Side-chain replacements in a minibinder against a NUDIX domain-containing protein

The target was a NUDIX domain-containing protein.

Target sequence: MPTPPLLGAGVIVPSTDGRHVLIGRRTTPGEPPTWSLPGGKVDQPGESFEQAAARELAEETGLQLPAAEMRVLAMLLDHATGRARLTAAVLAPPSDAPARNLEPHNCAGWERVPVGALPTPMFLPSGLVLASWLPSAPFPLDGAFRYPVG

Starting binder sequence: MKKYKNIKFSKIQIEKLKEMLKILKKKVKNGNFPPVGDDEEAKKIAKEEIEADIELLEYIIKSAEKNL

Predicted complex (target, then binder):
């Protein structure tokens, strides 16, 4: 019986002028830090990718953006960790509202970063999600199978 | 076969997954496994990974369609 893939959502929160995107500094004990989008696993019973995106965004940042306004741009598959990981690239409505750091054990804070100056190193699923939104984004696809469908 | 988790896929999202499945099957058929280069063992491993992903996607799609 095959191991089910991890199901995740990465959440793109653009600024209202479209020039910035919300990015956080992901910290995990024992690992080098990376930058990442808000997001997480889709793991609540009966939950959609849009609902998971809204929930994770609120839990991590306090931003209250409704699931009904979330749009899945692409579904992305990678195998970089040895287990299949299916990530929805979810575009949130633009917002300039302040993001709070509500899970400080996993994140050093949230910043609005210029779309032309995305930071590195980027958490792989976040990089794939960003590349679905900004095709010129400079995130390497080596070792990942990215399959945008949308 | 057991259902994949109670995760709710929309009809459009299932269509996106079916498109992904089609792309993966075409890669296997055509032998297109970037970025592995010319190493035959690396090509074999890359093929097996894509075939495993195909099996998992078929399983997910069947489960999602039953829950529409």
């Amino acid at each position: 019986m095959p191991t089910p893939p991890l199901l995740g959502a990465g959440v793109i929160v653009p600024s209202t002028d479209g020039r910035h995107v919300l990015i956080g500094r992901r910290t995990t004990p024992g690992e080098p830090p990376t930058w990442s989008l808000p997001g997480g696993k889709v793991d609540q019973p009966g939950e959609s990718f849009e609902q998971a995106a809204a929930r994770e965004l609120a839990e991590e940042t306090g931003l209250q953006l409704p699931a009904a306004e979330m749009r899945v741009l692409a579904m992305l598959l990678d195998h970089a960790t040895g287990r299949a990981r299916l990530t929805a690239a979810v575009l949130a409505p633009p917002s300039d509202a302040p993001a709070r750091n509500l899970e400080p054990h996993n994140c050093a804070g949230w910043e609005r970063v210029p779309v032309g100056a995305l930071p590195t190193p980027m958490f792989l699923p976040s990089g794939l999600v960003l590349a679905s939104w900004l095709p010129s984004a400079p995130f390497p696809l080596d070792g990942a199978f990215r399959y945008p469908v949308g | 076969m057991k259902k994949y988790k109670n995760i709710k896929f929309s009809k459009i999202q299932i269509e996106k997954l079916k498109e992904m499945l089609k792309i993966l099957k075409k890669k296997v058929k055509n032998g297109n496994f970037p970025p592995v280069g010319d190493d035959e063992e690396a090509k074999k491993i890359a093929k097996e990974e894509i075939e495993a992903d195909i099996e998992l996607l078929e399983y997910i799609i069947k489960s999602a369609e039953k829950n529409l």

The structures and outcomes here were computed rather than measured, so every effect on binding is a prediction.

The first trial made the replacements L17E and K27L in the starting binder, the initial template, and the predicted hold on the target loosened greatly. Binder L17, in helix 2, had rested against target M75 and L86, while K27 had no lasting partner. The variant could not be placed reliably, but burying a carboxylate against those hydrophobic residues was the likelier cause.

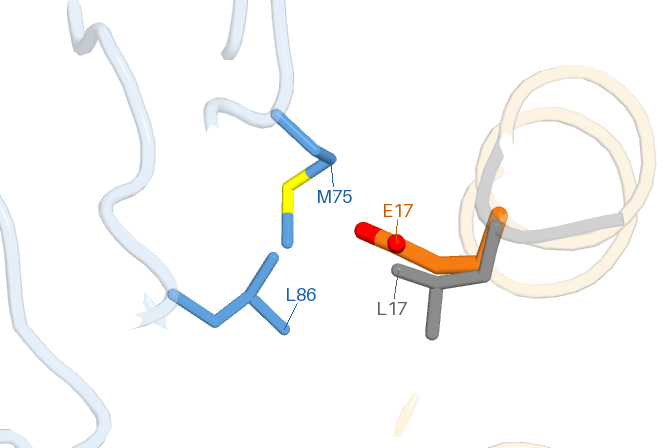
L17E laid onto the template's pose near target M75 and L86, with the old side chain gray, the new one orange and target residues blue. Each close-up shows one of several predicted models, with close polar atoms joined by dashes; only those that persist from model to model count as bonds in the text.

After Q13Y and N32D, the modelled interface was plausibly less stable. Binder Q13, in helix 2, had hydrogen-bonded to target E50, and loop residue N32 had made no consistent contact. With no dependable model of the new complex, the ring's effect could not be separated from that of the added charge.

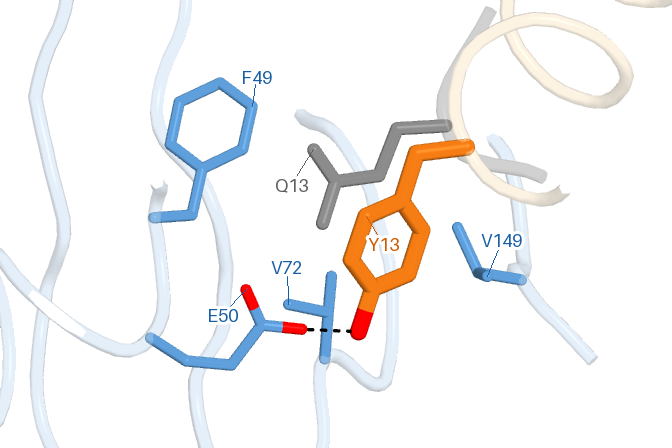
Q13Y beside target F49, E50, V72 and V149.

There was reason to expect that K27N with D53N made binding weaker. Binder D53, in helix 3, had lain against target L77, unlike the unengaged K27. Asparagine keeps aspartate's shape without its charge, so that charge may have mattered, although the variant's position was too uncertain to tell.

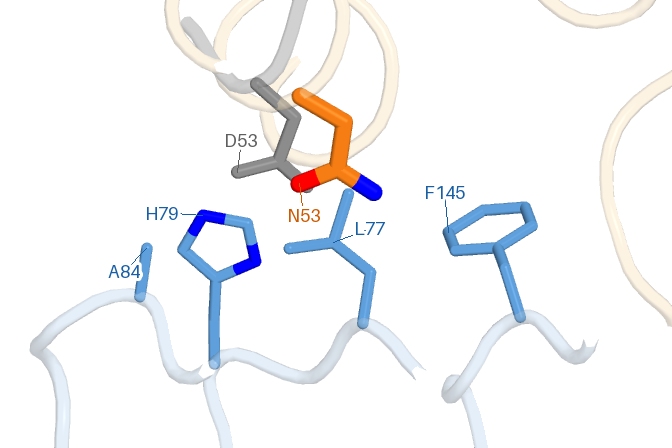
D53N among target L77, H79, A84 and F145.

With the loop replacements I7E and P35N, the binder's computed hold became much looser. Binder I7 had nestled against target L7 and V42, whereas P35 had no regular partner. No convincing bound arrangement emerged, perhaps because a charged group had again replaced a side chain facing nonpolar surface.

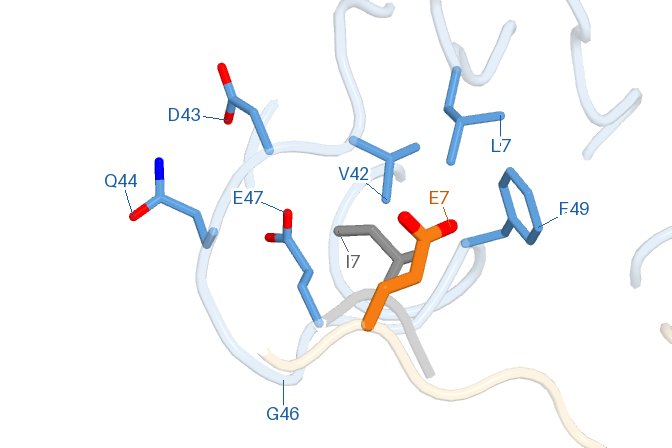
I7E overlaid on the template's pose, near target L7, V42, E47 and F49.

The interface after Q13M and K16L, both in helix 2, was predicted to be far less stable. Methionine could not reproduce the glutamine's hydrogen bond to target E50, and leucine replaced a long, flexible lysine that had leaned on target V149. Either might have contributed, but the new contacts could not be established.

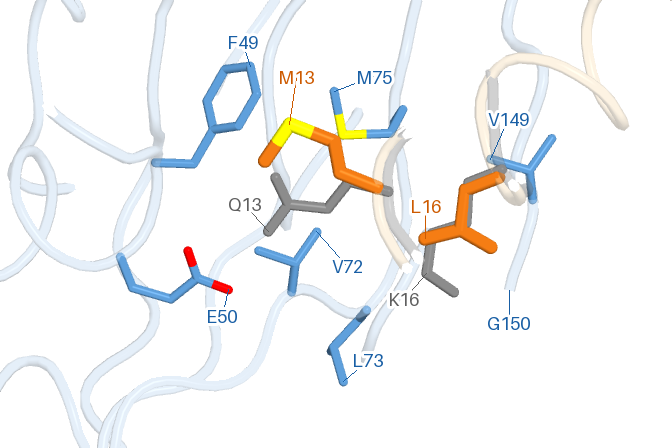
Q13M and K16L superimposed on the template's pose, with target F49, E50, M75 and V149.

N6Q with I7K was expected to make binding much weaker. Binder N6, in helix 1, had shared a backbone hydrogen bond with target G46, which glutamine could in principle keep. The variant found no well-defined position, and suspicion fell mainly on lysine, as poor a match as glutamate for target L7 and V42.

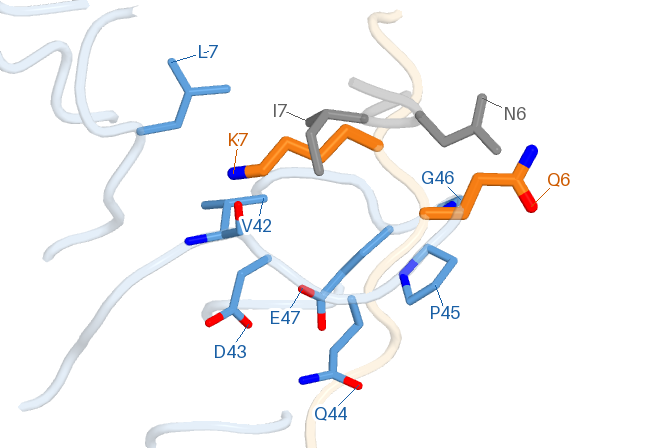
N6Q and I7K laid onto the template's pose, beside target L7, V42, P45 and G46.

With K16G and K27M, the predicted hold was about unchanged. Glycine gave up the contact with target V149 and only grazed target Y147, while binder L17 lost target M75. The new methionine in helix 2 reached target F145, which may have offset those losses. The starting design remained the template.

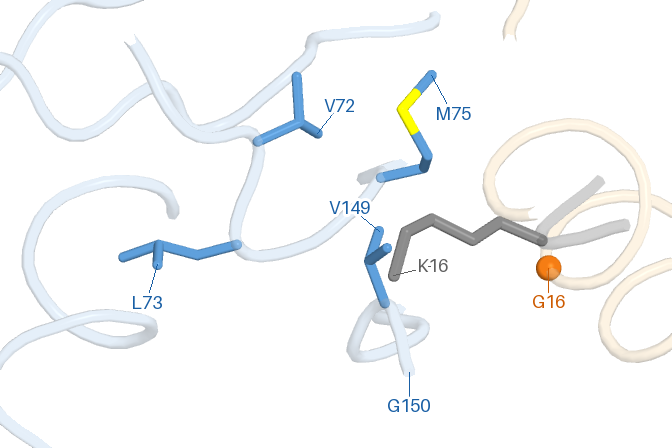
K16G near target V72, L73, M75 and V149.

After K8H and K27Y, the computed interface was plausibly less stable. Binder loop residue K8 had lain against target S48 and shared a backbone hydrogen bond with target E47. That bond needs no particular side chain, and without a trustworthy placement of the variant, the contacts left the decline unexplained.

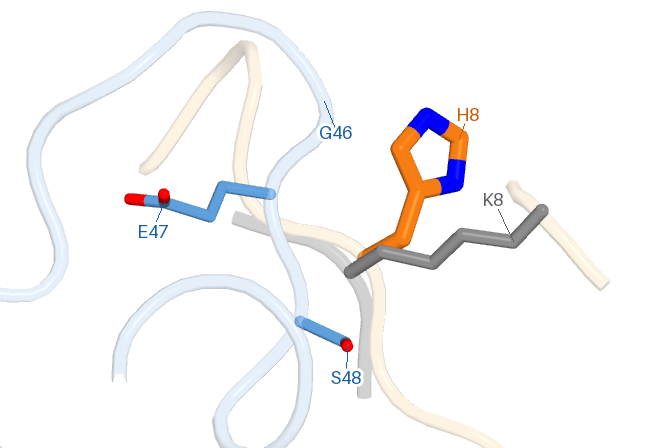
K8H alongside target G46, E47 and S48.

There was reason to expect that Q13Y with P34N made binding stronger. The tyrosine kept the hydrogen bond to target E50 and added packing against target F49, V72 and M75, apparently suiting a hydrophobic patch with a polar edge. Binder loop position 34 made no steady contact before or after. In helix 3, binder E49 and D53 picked up target H79 and binder L56 reached target R85, although binder I7 lost target L7. Since Q13Y had fared worse alongside N32D, its companion replacement evidently mattered. This variant became the template.

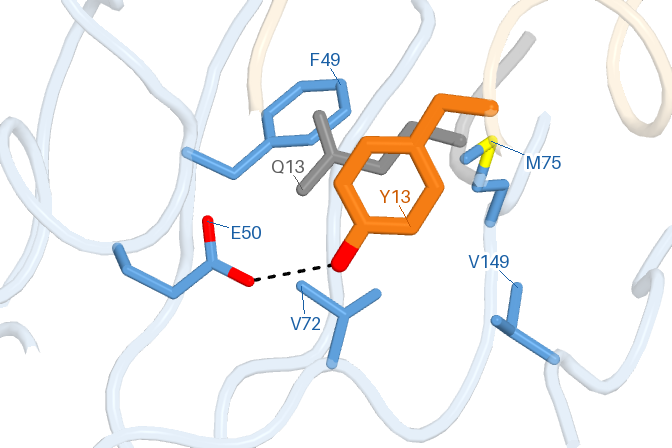
Q13Y with target F49, E50, V72, M75 and V149.

With E49N and A52E in helix 3, the modelled hold tightened. Binder N49 retained the glutamate's packing and backbone hydrogen bond with target H79 and added a further hydrogen bond to it. Binder A52 had only brushed target H79 and A84, whereas the longer glutamate lay against the histidine and hydrogen-bonded to it. Better polar pairing around that imidazole probably explained the gain, and both replacements were carried forward.

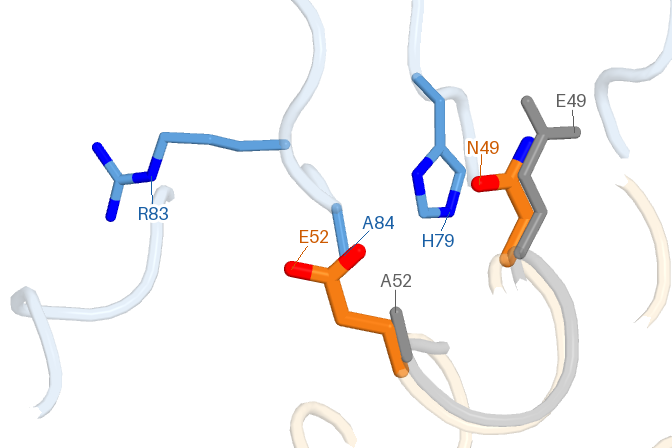
E49N and A52E near target H79, R83 and A84.

The interface after M20Q and N34Y was predicted to be much less stable. Binder M20, in helix 2, had fitted among target M75, L77 and Y147, while binder N34 only skimmed target G143. The variant had no reliable placement, but an amide would be costly to strip of water in the methionine's hydrophobic site.

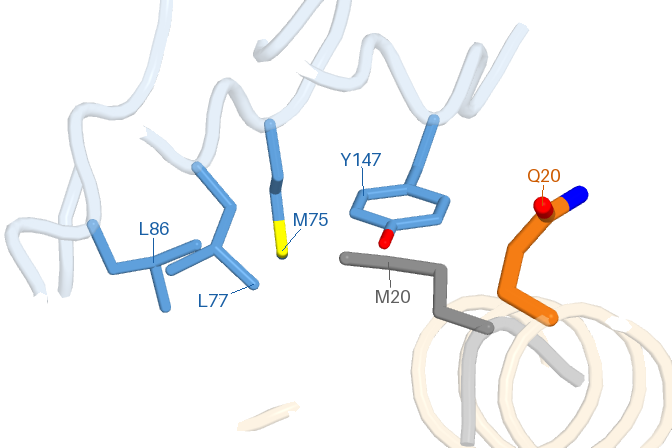
M20Q among target M75, L77, L86 and Y147.

L17I with L24V, both in helix 2, was expected to weaken binding greatly. Isoleucine lost the leucine's contact with target M75, and position 24 switched from target F145 to Y147. Helix 3 suffered too, as binder N49 lost a hydrogen bond to target H79, E52 its packing there, and L56 its contact with target R85. Branching close to the backbone may have disturbed how the helices sat, even with hydrophobicity preserved.

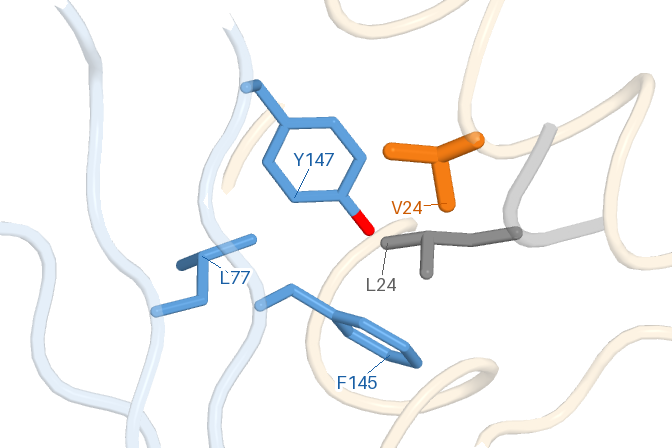
L24V beside target L77, F145 and Y147.

With Y13W and L56I, the predicted hold loosened sharply. Tryptophan still covered target F49, V72, M75 and V149 but no longer engaged target E50. Isoleucine kept target P5 and A84 while letting go of R85 and L86. Binder I60 gained target P5 as binder Y59 lost it, binder L17 left target M75, and a hydrogen bond from binder N49 to target H79 disappeared. Both the missing hydroxyl and the altered branching were credible causes.

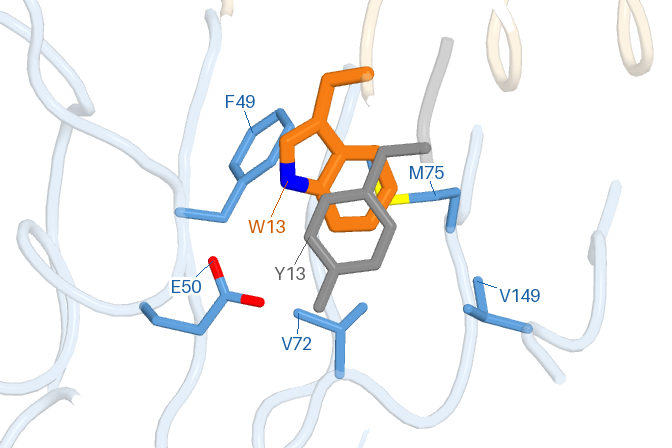
Y13W among target F49, E50, V72, M75 and V149.

After N6Y and Y13I, the modelled interface was plausibly less stable. Binder position 6 kept its backbone bond to target G46, but I13 reached only target V72 and V149, abandoning F49, E50 and M75. That smaller footprint seemed the main cost. Binder L56 also lost target R85 and L86, while binder E52 and I60 gained target R83 and L7, respectively.

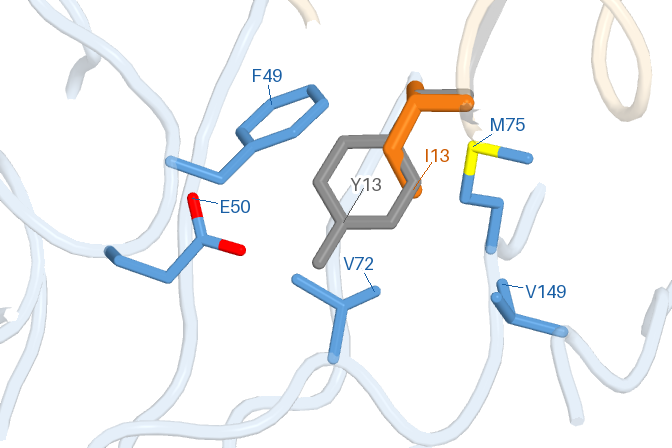
Y13I with target F49, E50, V72, M75 and V149.

There was reason to expect weaker binding from Y13D with N49E. The aspartate touched target F49 and M75 but brought a like charge close to target E50, and binder E49 lay against target H79 without hydrogen-bonding. The binder shifted, its helix 2 making new contacts with target L73, V149 and Y147, while its K8, E52 and L56 lost their packing with target G46, H79 and A84, respectively. Repulsion and lost hydrogen bonds could both have contributed.

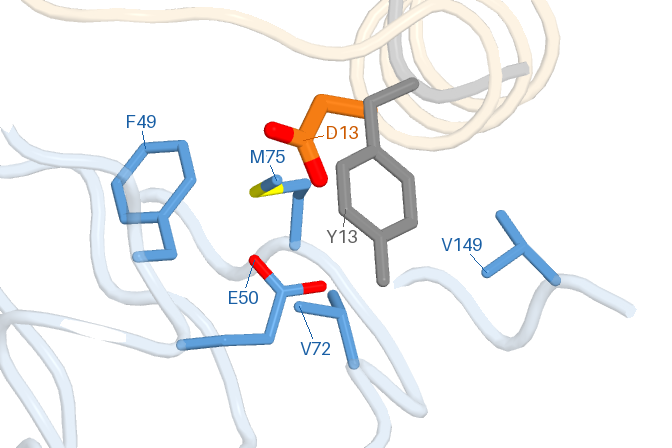
Y13D beside target F49, E50 and M75.

With K27L and Y59L, the computed hold slackened greatly. Binder Y59, in helix 3, had rested on target P5, and binder K27 had just grazed target F145, but neither leucine found a steady partner. Binder Y13 also lost target F49, and binder N49 a hydrogen bond to target H79. Aromatic rings sit well against proline, so removing this one may have unsettled the wider interface.

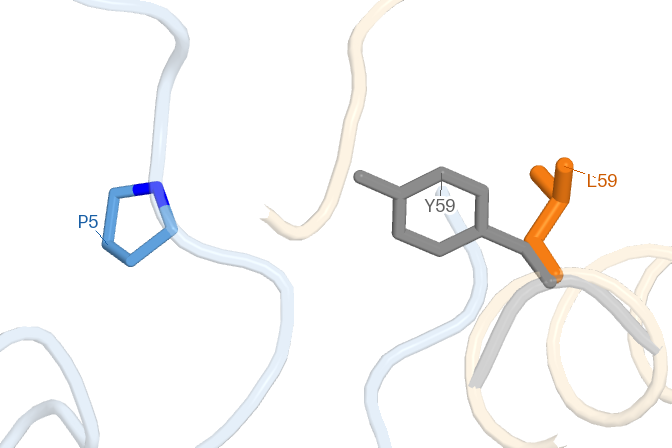
Y59L next to target P5.

The interface after K16Y and L56W was predicted to be far less stable. Binder position 16 exchanged target Y147 for M75 and V149, and the tryptophan met target P2 and P5 while giving up A84, R85 and L86. The whole binder moved, so that its F9 lost target F49 and its Y13 lost packing with target E50 and V72, though its N34 and E52 reached target A144 and P2. The larger rings probably did not fit the original arrangement.

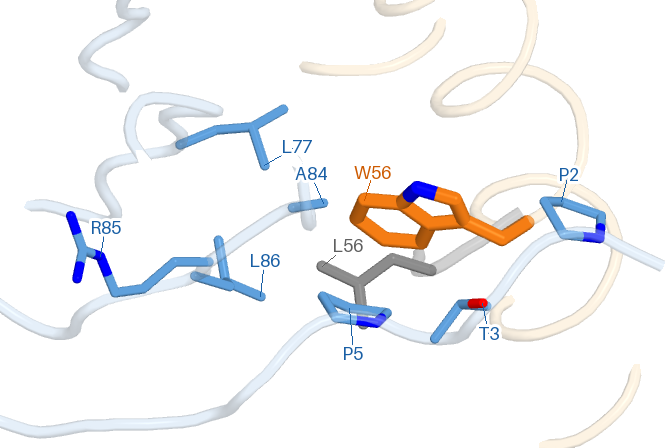
L56W among target P2, P5, A84, R85 and L86.

I12F with E15K, both in helix 2, was expected to make binding stronger. Neither original residue had a lasting contact, and the phenylalanine now reached target V149, plausibly extending the hydrophobic surface beside binder Y13. Binder K15 stayed free of the target, though its reversed charge could also have helped. Both replacements entered the template.

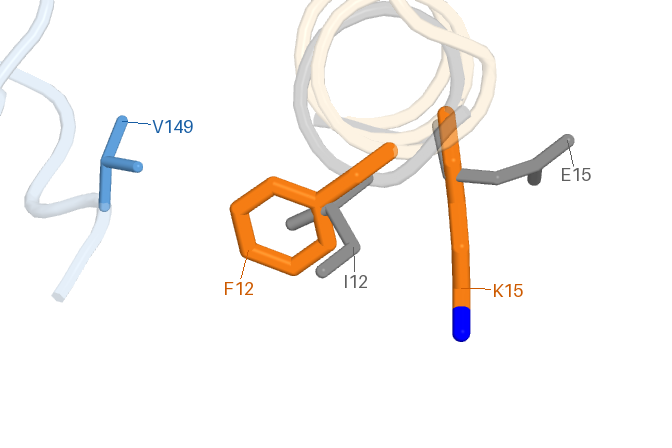
I12F and E15K with target V149.

With Y4S and F12L, the predicted hold loosened. Binder Y4, in helix 1, had covered target P4 and P5, and serine held neither. Leucine likewise failed to keep target V149, and binder N6 lost target P45. The loss of either ring's packing could have accounted for the decline.

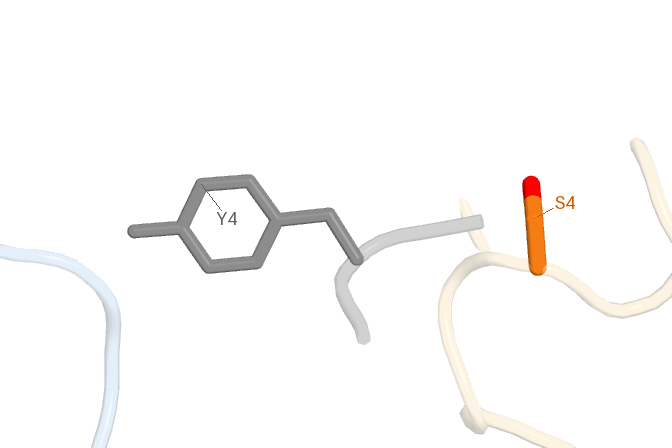
Y4S, with the earlier binder laid onto the new pose and no target residue near enough to draw.

The best design was therefore the template carrying I12F, Y13 in place of Q13, E15K, P34N, E49N and A52E. It was predicted to bind far better than the start, with a confidently modelled interface.

Final binder sequence: MKKYKNIKFSKFYIKKLKEMLKILKKKVKNGNFNPVGDDEEAKKIAKENIEEDIELLEYIIKSAEKNL

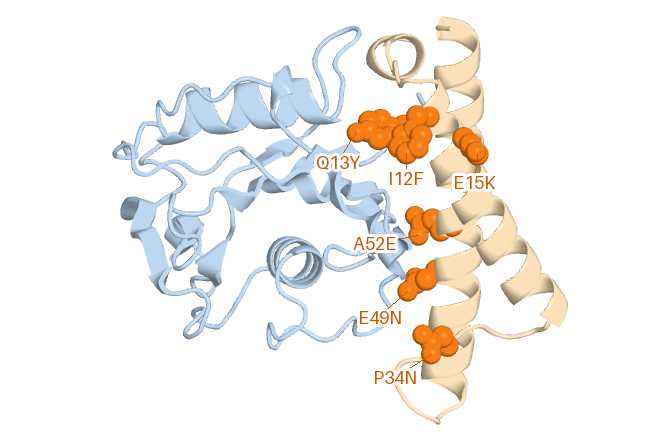
The whole final complex, with the target pale blue, the binder pale orange and side chains that differ from the start as orange spheres.

For this target, the predictions favored a closely fitted hydrophobic center, with binder L17, M20, I23, L24, L57 and I60 spread over target M75, L77, L86, F145 and Y147. Beside it they favored tyrosine at binder position 13, whose ring covered target F49, V72 and M75 while the residue also hydrogen-bonded to target E50. Other aromatic residues extended the interface, with binder F9 on target L7 and F49, binder F12 on target V149, and binder Y4 and Y59 around target P5. In helix 3, the preference was for hydrogen-bonding side chains around target H79, supplied by binder N49, E52 and D53, and for leucine at position 56 against target P5, A84 and R85. Binder position 6 contributed a backbone bond to target G46.

Because the replacements came in pairs, what to avoid at any single position remained an inference. The predictions disfavored binders with charge at position 7 or 17, a polar amide at 20, or an acid at 13 facing target E50. They also went against designs with smaller side chains in place of the rings at 4, 12, 13 and 59, tryptophan at 13 or 56, or beta-branched substitutes for the leucines at 17, 24 and 56, where shape appeared to matter as well as hydrophobicity.